Engineer: A loop phenylalanine stands out at this site on the Pasteurella SMI1-KNR4 cell-wall protein, with several side chains of our minibinder gathered around it.

The target is: MIHFKKNTGVKPASKEHIALVEQEVELTFTQEYLDFMAQNNGGEPIEKFFTLGDNEKVVERFLSFVDDYKENPLGWYDVAIVFNQIFDRLNEHLCPFAVCFGGDFLCFDFENTDDPRIVLWLHEESDEDKPYIVYVAENFKAFLSMLRA

The starting binder is: SKTRRIMKRLKKEAKEVFDELGVDLSDPDLAFISLALSRAYLAKVKGFFDADLAEKEIDDFLEDLGEKYGLSDDEVEEAREELFDLIEEVAKE

In silico complex, binder last:
Amino acid sequence: MIHFKKNTGVKPASKEHIALVEQEVELTFTQEYLDFMAQNNGGEPIEKFFTLGDNEKVVERFLSFVDDYKENPLGWYDVAIVFNQIFDRLNEHLCPFAVCFGGDFLCFDFENTDDPRIVLWLHEESDEDKPYIVYVAENFKAFLSMLRA
Amino acid sequence: SKTRRIMKRLKKEAKEVFDELGVDLSDPDLAFISLALSRAYLAKVKGFFDADLAEKEIDDFLEDLGEKYGLSDDEVEEAREELFDLIEEVAKE
């Protein structure tokens, strides 16, 4: 179970905003992810460490569905806003859902599936038409099980 | 996809509009205007969004950018006309 630092999250998102995001990224979020987000609409996790190969990675925060993204200080962490920042350097099957310290993004990878694997998109190694990703987990539930305080 | 191709064009040409005005939009500002333009496009071609509301969001953000970057009212109006013309052009594709 993932716990969040007090006052780092966003109020529950409208179904309308989430539907808009799905249209903009051209993907359908899983019910598992939507249920997770309904319980806590992003924020800074307490269970933030995970191992990737020989490296320890640190989740800075889960992105949020921010209905008032223009006025909210956390609007920069809206899923659609982050997608619009980086989509030039993503392939079409990826959608970010969390950021790691250092600026890399955890993404759902929907390539040939409705049940996405989890990858880490490496911002410094990625370029337009040359995205660079690293496998993290088989699915969202498996990824959450990797997180440690 | 056609939508992703259009979104890429909207973001690129929005950046160029501001570059011609001497404004180097920050990454957050470019992401916000890019999203607003994408919503206006989708409102016109799919009818999923309220088109009037989407266009109002572009206008509101343009006023905010004008204040932030020190643009004149004429420069903001120039940017507005170019961005709405772009939306109309891509909606015909």

Analyst: Every structure and binding effect here is inferred by computation, not observed.

Engineer: In the first round, binder Pro28 rests on target Trp76, while binder Arg39 touches target Leu20, salt-bridges Glu24 and hydrogen-bonds Tyr69. Is the binder improved by P28W with R39E?

Analyst: It appears not; predicted binding worsens. The tryptophan spreads over target Trp76, Ile81, Val82 and Gln85, but the glutamate keeps only Leu20. An acid near target Glu24 may be the cost, though neither swap is isolated.

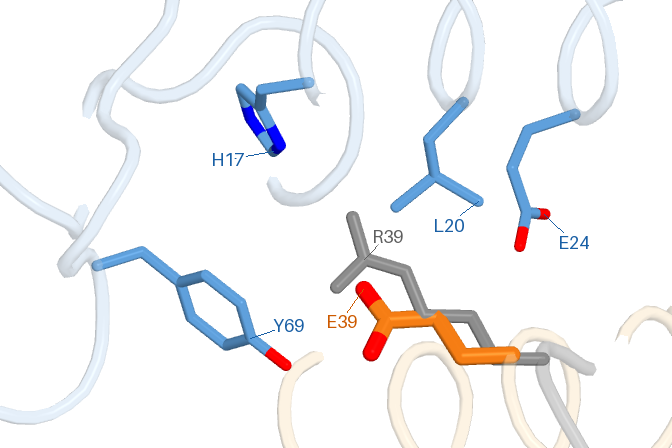
R39E is shown near target His17, Leu20, Glu24 and Tyr69, with the old side chain gray, the new one orange and target residues blue. In every panel, a dashed line is a polar contact in that particular model; only those that persist from model to model count as bonds in the text.

Engineer: Binder Lys8 lies against target Phe87 and pairs with Glu128 and Asp129. Say we introduce K8E. Gain, loss, or no real change?

Analyst: A predicted loss. The ring contact survives, but both salt bridges go, and those target acids probably repel the glutamate.

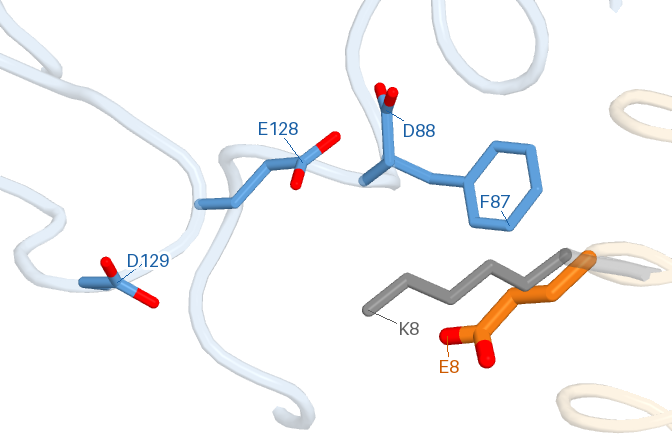
K8E is shown with target Phe87, Asp88, Glu128 and Asp129.

Engineer: Binder Ser1 hydrogen-bonds target Glu26 and Glu92, and binder Asp60 grazes target Lys70. Describe S1R with D60P.

Analyst: Decline, as modelled. The arginine only brushes those glutamates, and the proline makes no lasting contact. Lost hydrogen bonds or a proline-strained third helix could be responsible.

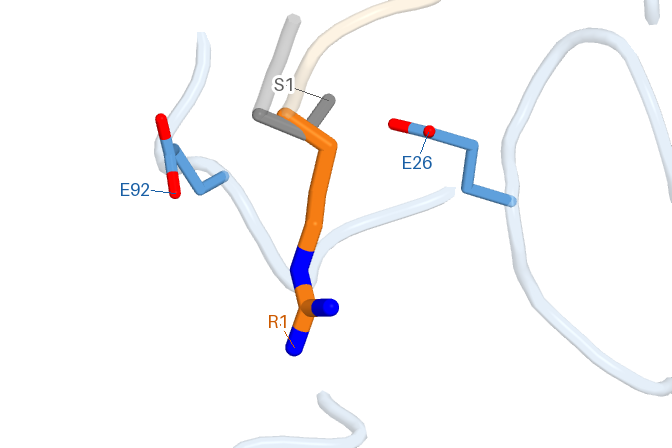
S1R is shown with target Glu26 and Glu92.

Engineer: Back to binder Pro28, on target Trp76. Does P28V alone improve things?

Analyst: It appears so; predicted binding improves, and this becomes the parent sequence. Valine touches the same tryptophan, so the contacts don't explain the gain. It may fit the ring or its own helix better.

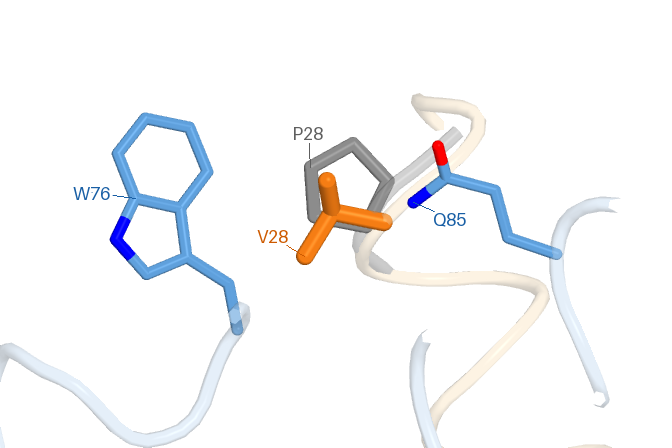
P28V is shown with target Trp76 and Gln85.

Engineer: Binder Asp19 in helix one and Phe61 in helix three have no settled target partners. With D19K and F61E, gain, loss, or no real change?

Analyst: A computed gain, and both swaps carry forward. The lysine stays unengaged, while the glutamate salt-bridges target Lys70. That pairing plausibly helps, though D19K may contribute.

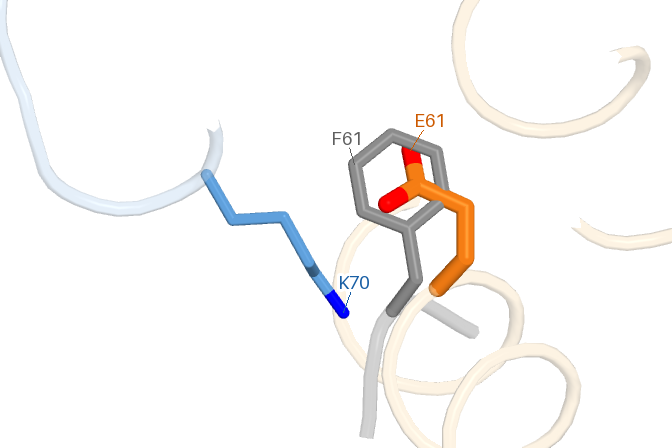
F61E is shown with target Lys70.

Engineer: In helix two, binder Phe32 sits against target Tyr69, Lys70 and Ile81, and binder Ser34 hydrogen-bonds target Asn84. A verdict on F32W with S34K?

Analyst: Decline, predicted to be steep. The tryptophan adds target Gly75, and the lysine reaches Phe87 while still bonding Asn84. However, binder Lys11 loses its bonds to the target backbone, suggesting that the added bulk displaces neighbors.

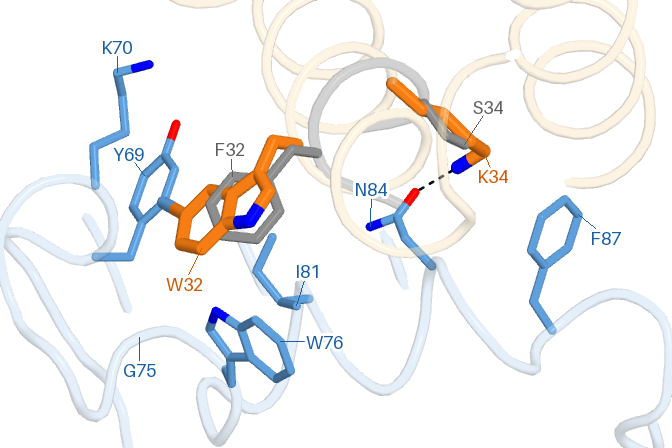
F32W and S34K are shown with target Tyr69, Lys70, Gly75, Trp76, Ile81, Asn84 and Phe87.

Engineer: Binder Lys11 bonds the backbone of target Asn84 and Gln85, leans on Phe87 and pairs with Asp88. Binder Glu61 pairs with target Lys70. Do K11R and E61L help?

Analyst: It appears not; modelled binding worsens sharply. Arginine keeps lysine's partners, but leucine touches target Lys70 without a salt bridge, and binder Ser34 loses its hydrogen bond. The missing charge or crowding by arginine could be at fault.

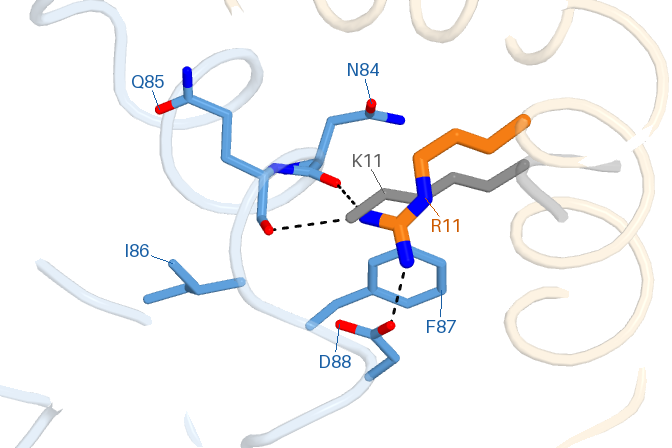
K11R is shown with target Asn84 through Asp88.

Engineer: Binder Met7 nestles against target Glu24, Phe83 and Phe87, and binder Glu57 hydrogen-bonds target Tyr69. Say we make M7Q and E57D. Gain, loss, or neither?

Analyst: A predicted gain, so both join the parent sequence. The glutamine bonds the side chain and backbone of target Glu24 while staying on Phe87, and the aspartate pairs with target Lys70. Binder Ser38 also gains a bond to target Glu24. Better polar matching seems likely, with credit undivided between the swaps.

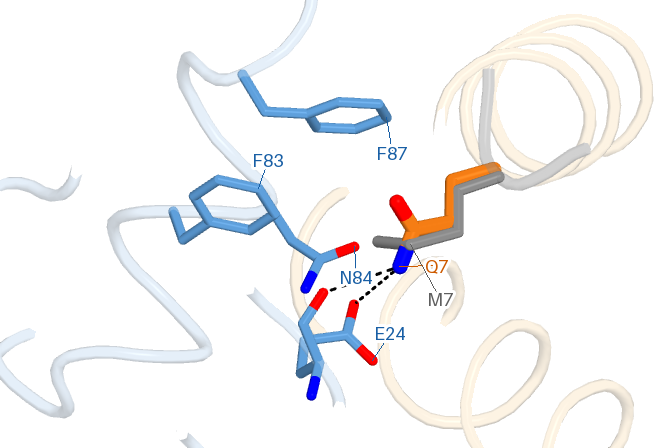
M7Q is shown with target Glu24, Phe83, Asn84 and Phe87.

Engineer: Binder Ser34 bonds target Asn84, and binder Arg39 now holds only target Tyr69. A verdict on S34T with R39E?

Analyst: Decline, by prediction. Threonine touches target Asn84 without the hydrogen bond, while glutamate keeps Tyr69 and adds Leu20. The lost bond or extra negative charge near an acidic surface may explain it.

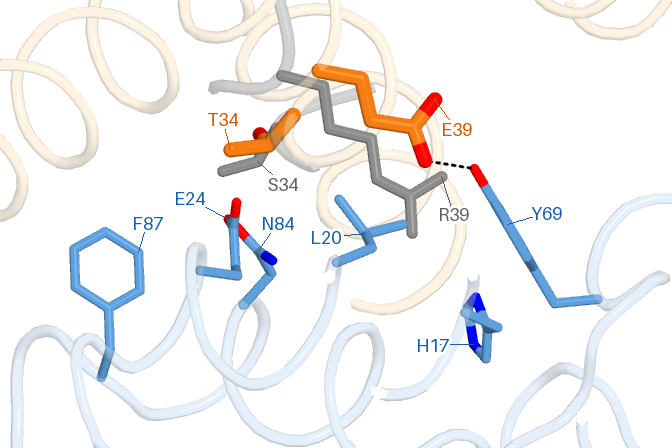
R39E and S34T are shown with target His17, Leu20, Glu24, Tyr69, Asn84 and Phe87.

Engineer: Binder Ala31 tucks against target Asn84 and Gln85. Is the binder improved by A31L plus R39E, which again replaces the arginine on target Tyr69?

Analyst: It appears not; predicted binding is far worse. No reliable bound arrangement emerges, so contacts cannot explain it. Leucine may overfill a space suited to alanine, compounding the charge reversal.

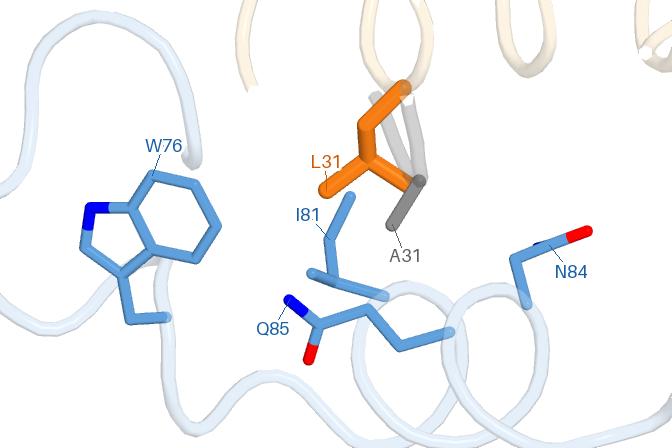
A31L is shown with target Trp76, Ile81, Asn84 and Gln85.

Engineer: Binder Gln7 and Ser38 both hydrogen-bond target Glu24. With Q7G and S38Y, gain, loss, or no real change?

Analyst: A large computed loss. Glycine scarcely reaches target Phe87, while tyrosine lies on Glu24 and bonds its backbone. That probably cannot replace the glutamine's bonds, and glycine may also loosen helix one.

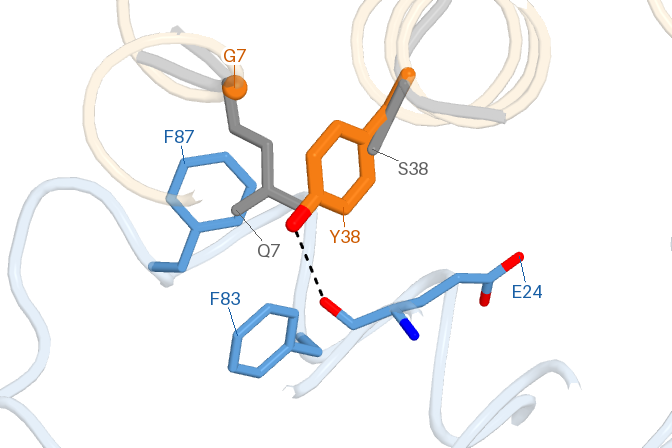
Q7G and S38Y are shown with target Glu24, Phe83 and Phe87.

Engineer: Binder Ala43, in helix two, has no persistent target contact. Describe the effect of A43G.

Analyst: None, or close to it, in the predictions. Glycine is equally unengaged, which presumably explains the tolerance. The parent sequence keeps alanine.

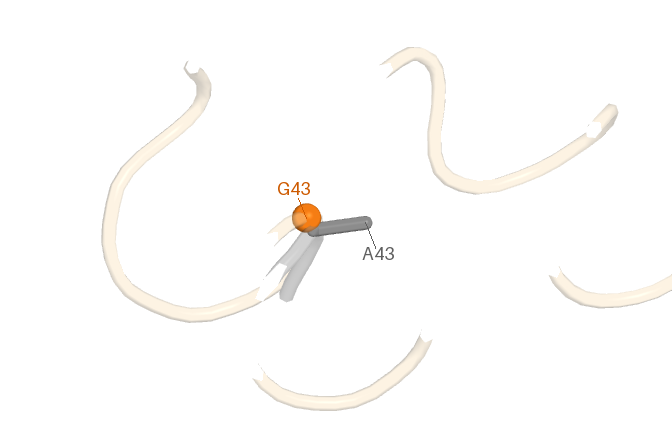
A43G is shown with no target residue near enough to draw.

Engineer: Binder Gln7 bonds target Glu24, and binder Leu35 sits among target Glu24, Tyr69, Ala80 and Ile81. Do Q7K and L35E improve the binder?

Analyst: It appears not; expected binding falls steeply. The lysine salt-bridges target Glu24, and both new residues bond Asn84. But the glutamate brings a like charge close to target Glu24, in a largely hydrophobic spot, which likely outweighs those additions.

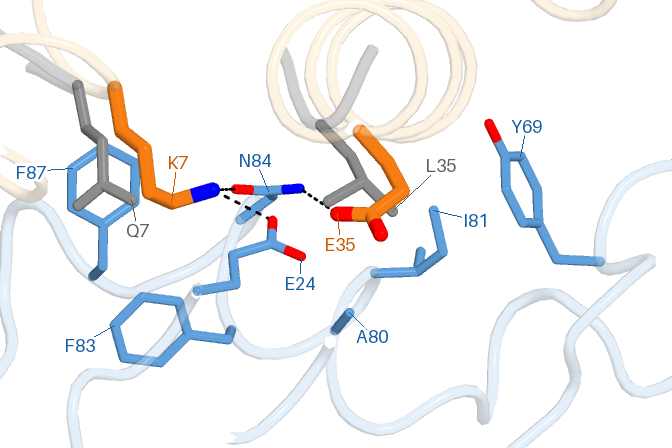
L35E and Q7K are shown with target Glu24, Tyr69, Ala80, Ile81, Phe83, Asn84 and Phe87.

Engineer: This round returns to binder Lys11, which engages target Asn84, Gln85, Phe87 and Asp88. With K11M alone, gain, loss, or neither?

Analyst: A large predicted loss. Methionine touches target Asn84 and Phe87, but the backbone bonds and salt bridge vanish, and binder Ser34 lets go too. With similar reach but no amine, methionine suggests that lysine's charged tip is what matters.

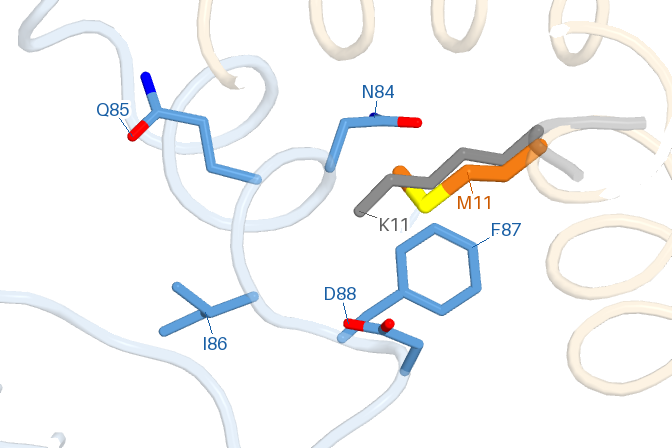
K11M is shown with target Asn84 through Asp88.

Engineer: K11Q with S34N replaces that same lysine and the serine bonded to target Asn84. One word?

Analyst: Decline, modelled as severe. Glutamine retains only target Phe87, and asparagine merely skims Asn84. Polarity alone seems insufficient without suitable charge and geometry.

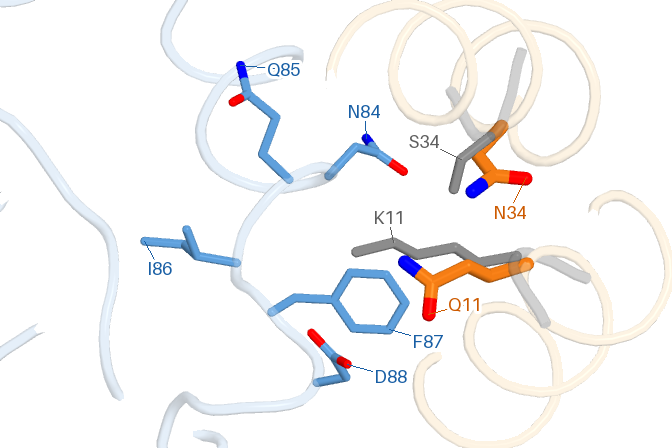
K11Q and S34N are shown with target Asn84 through Asp88.

Engineer: Binder Ser38 bonds target Glu24, and binder Asp57 pairs with target Lys70. Is S38Y with D57Q an improvement?

Analyst: It appears not; computed binding is much weaker. The new glutamine finds no stable partner. Tyrosine again bonds the backbone of target Glu24, while binder Gln7 loses both bonds there. The ring may crowd it out, adding to the cost of the lost salt bridge.

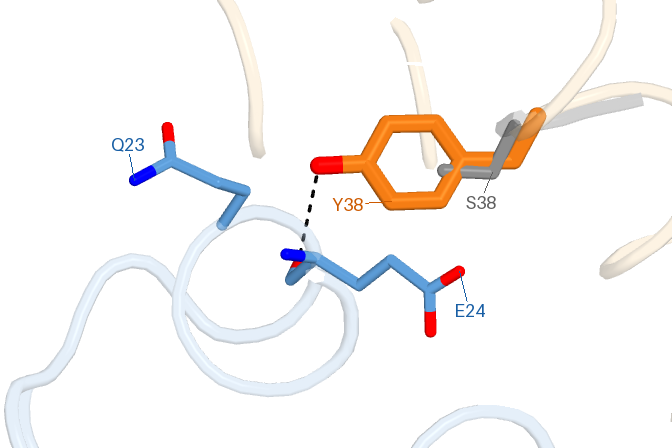
S38Y is shown with target Gln23 and Glu24.

Engineer: Binder Ser34 and Arg39 bond target Asn84 and Tyr69, respectively. Say we make S34Y and R39Y. Gain, loss, or no real change?

Analyst: A heavy predicted loss. The first tyrosine lies on target Asn84 and Phe87, the second on Leu20 and Glu24. Both hydrogen bonds disappear, and bulky rings apparently do not compensate.

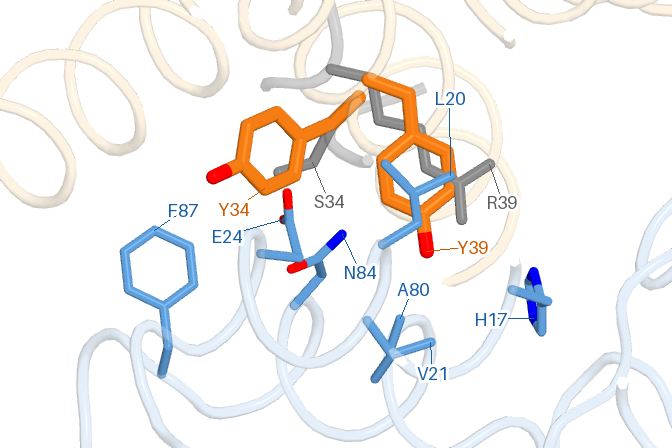
R39Y and S34Y are shown with target His17, Leu20, Val21, Glu24, Ala80, Asn84 and Phe87.

Engineer: Which design comes out best?

Analyst: The parent sequence from round eight, carrying M7Q, D19K, P28V, E57D and F61E. It is predicted to bind far better than the start, with a confidently modelled interface.

Its sequence is: SKTRRIQKRLKKEAKEVFKELGVDLSDVDLAFISLALSRAYLAKVKGFFDADLAEKDIDDELEDLGEKYGLSDDEVEEAREELFDLIEEVAKE

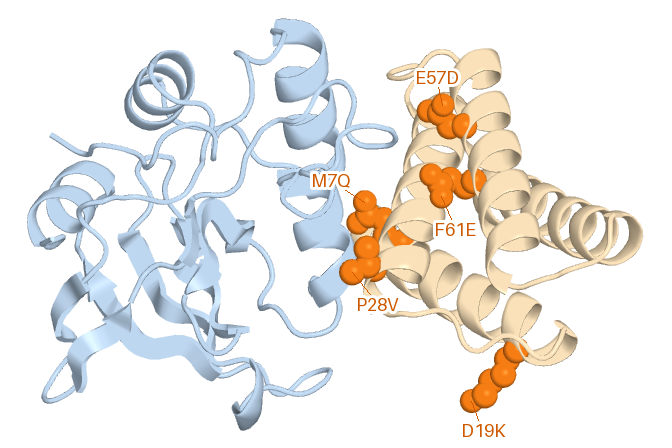
The final complex is shown with the target pale blue, the binder pale orange and side chains differing from the start as orange spheres.

Engineer: So what does this target want from a binder?

Analyst: The predictions favor well-placed polar groups around close hydrophobic contacts. On helix one, binder Arg4, Gln7, Lys8 and Lys11 surround target Phe87. Single swaps support both lysines, especially binder Lys11, whose amine can serve the target backbone and Asp88 at once. Binder Gln7 and Ser38 suit target Glu24, and binder Ser34 suits target Asn84, although that evidence comes from paired swaps.

On helix two, binder Val28 is preferred to proline against target Trp76. Binder Phe32 and Leu35 cover target Tyr69 and Ile81, and binder Arg39 bonds that tyrosine. Binder Phe48 and Phe49 cover target Leu20 but are never varied. Helix three is favored with acids facing target Lys70, whose partners in the final model are binder Asp57 and Asp60 rather than Glu61.

The predictions disfavor an acid at binder position 8 and losing the lysine at 11. With less certainty about individual blame, they also disfavor acids at 35 or 39, bulk at 31, 34 or 38, glycine at 7 and proline at 60.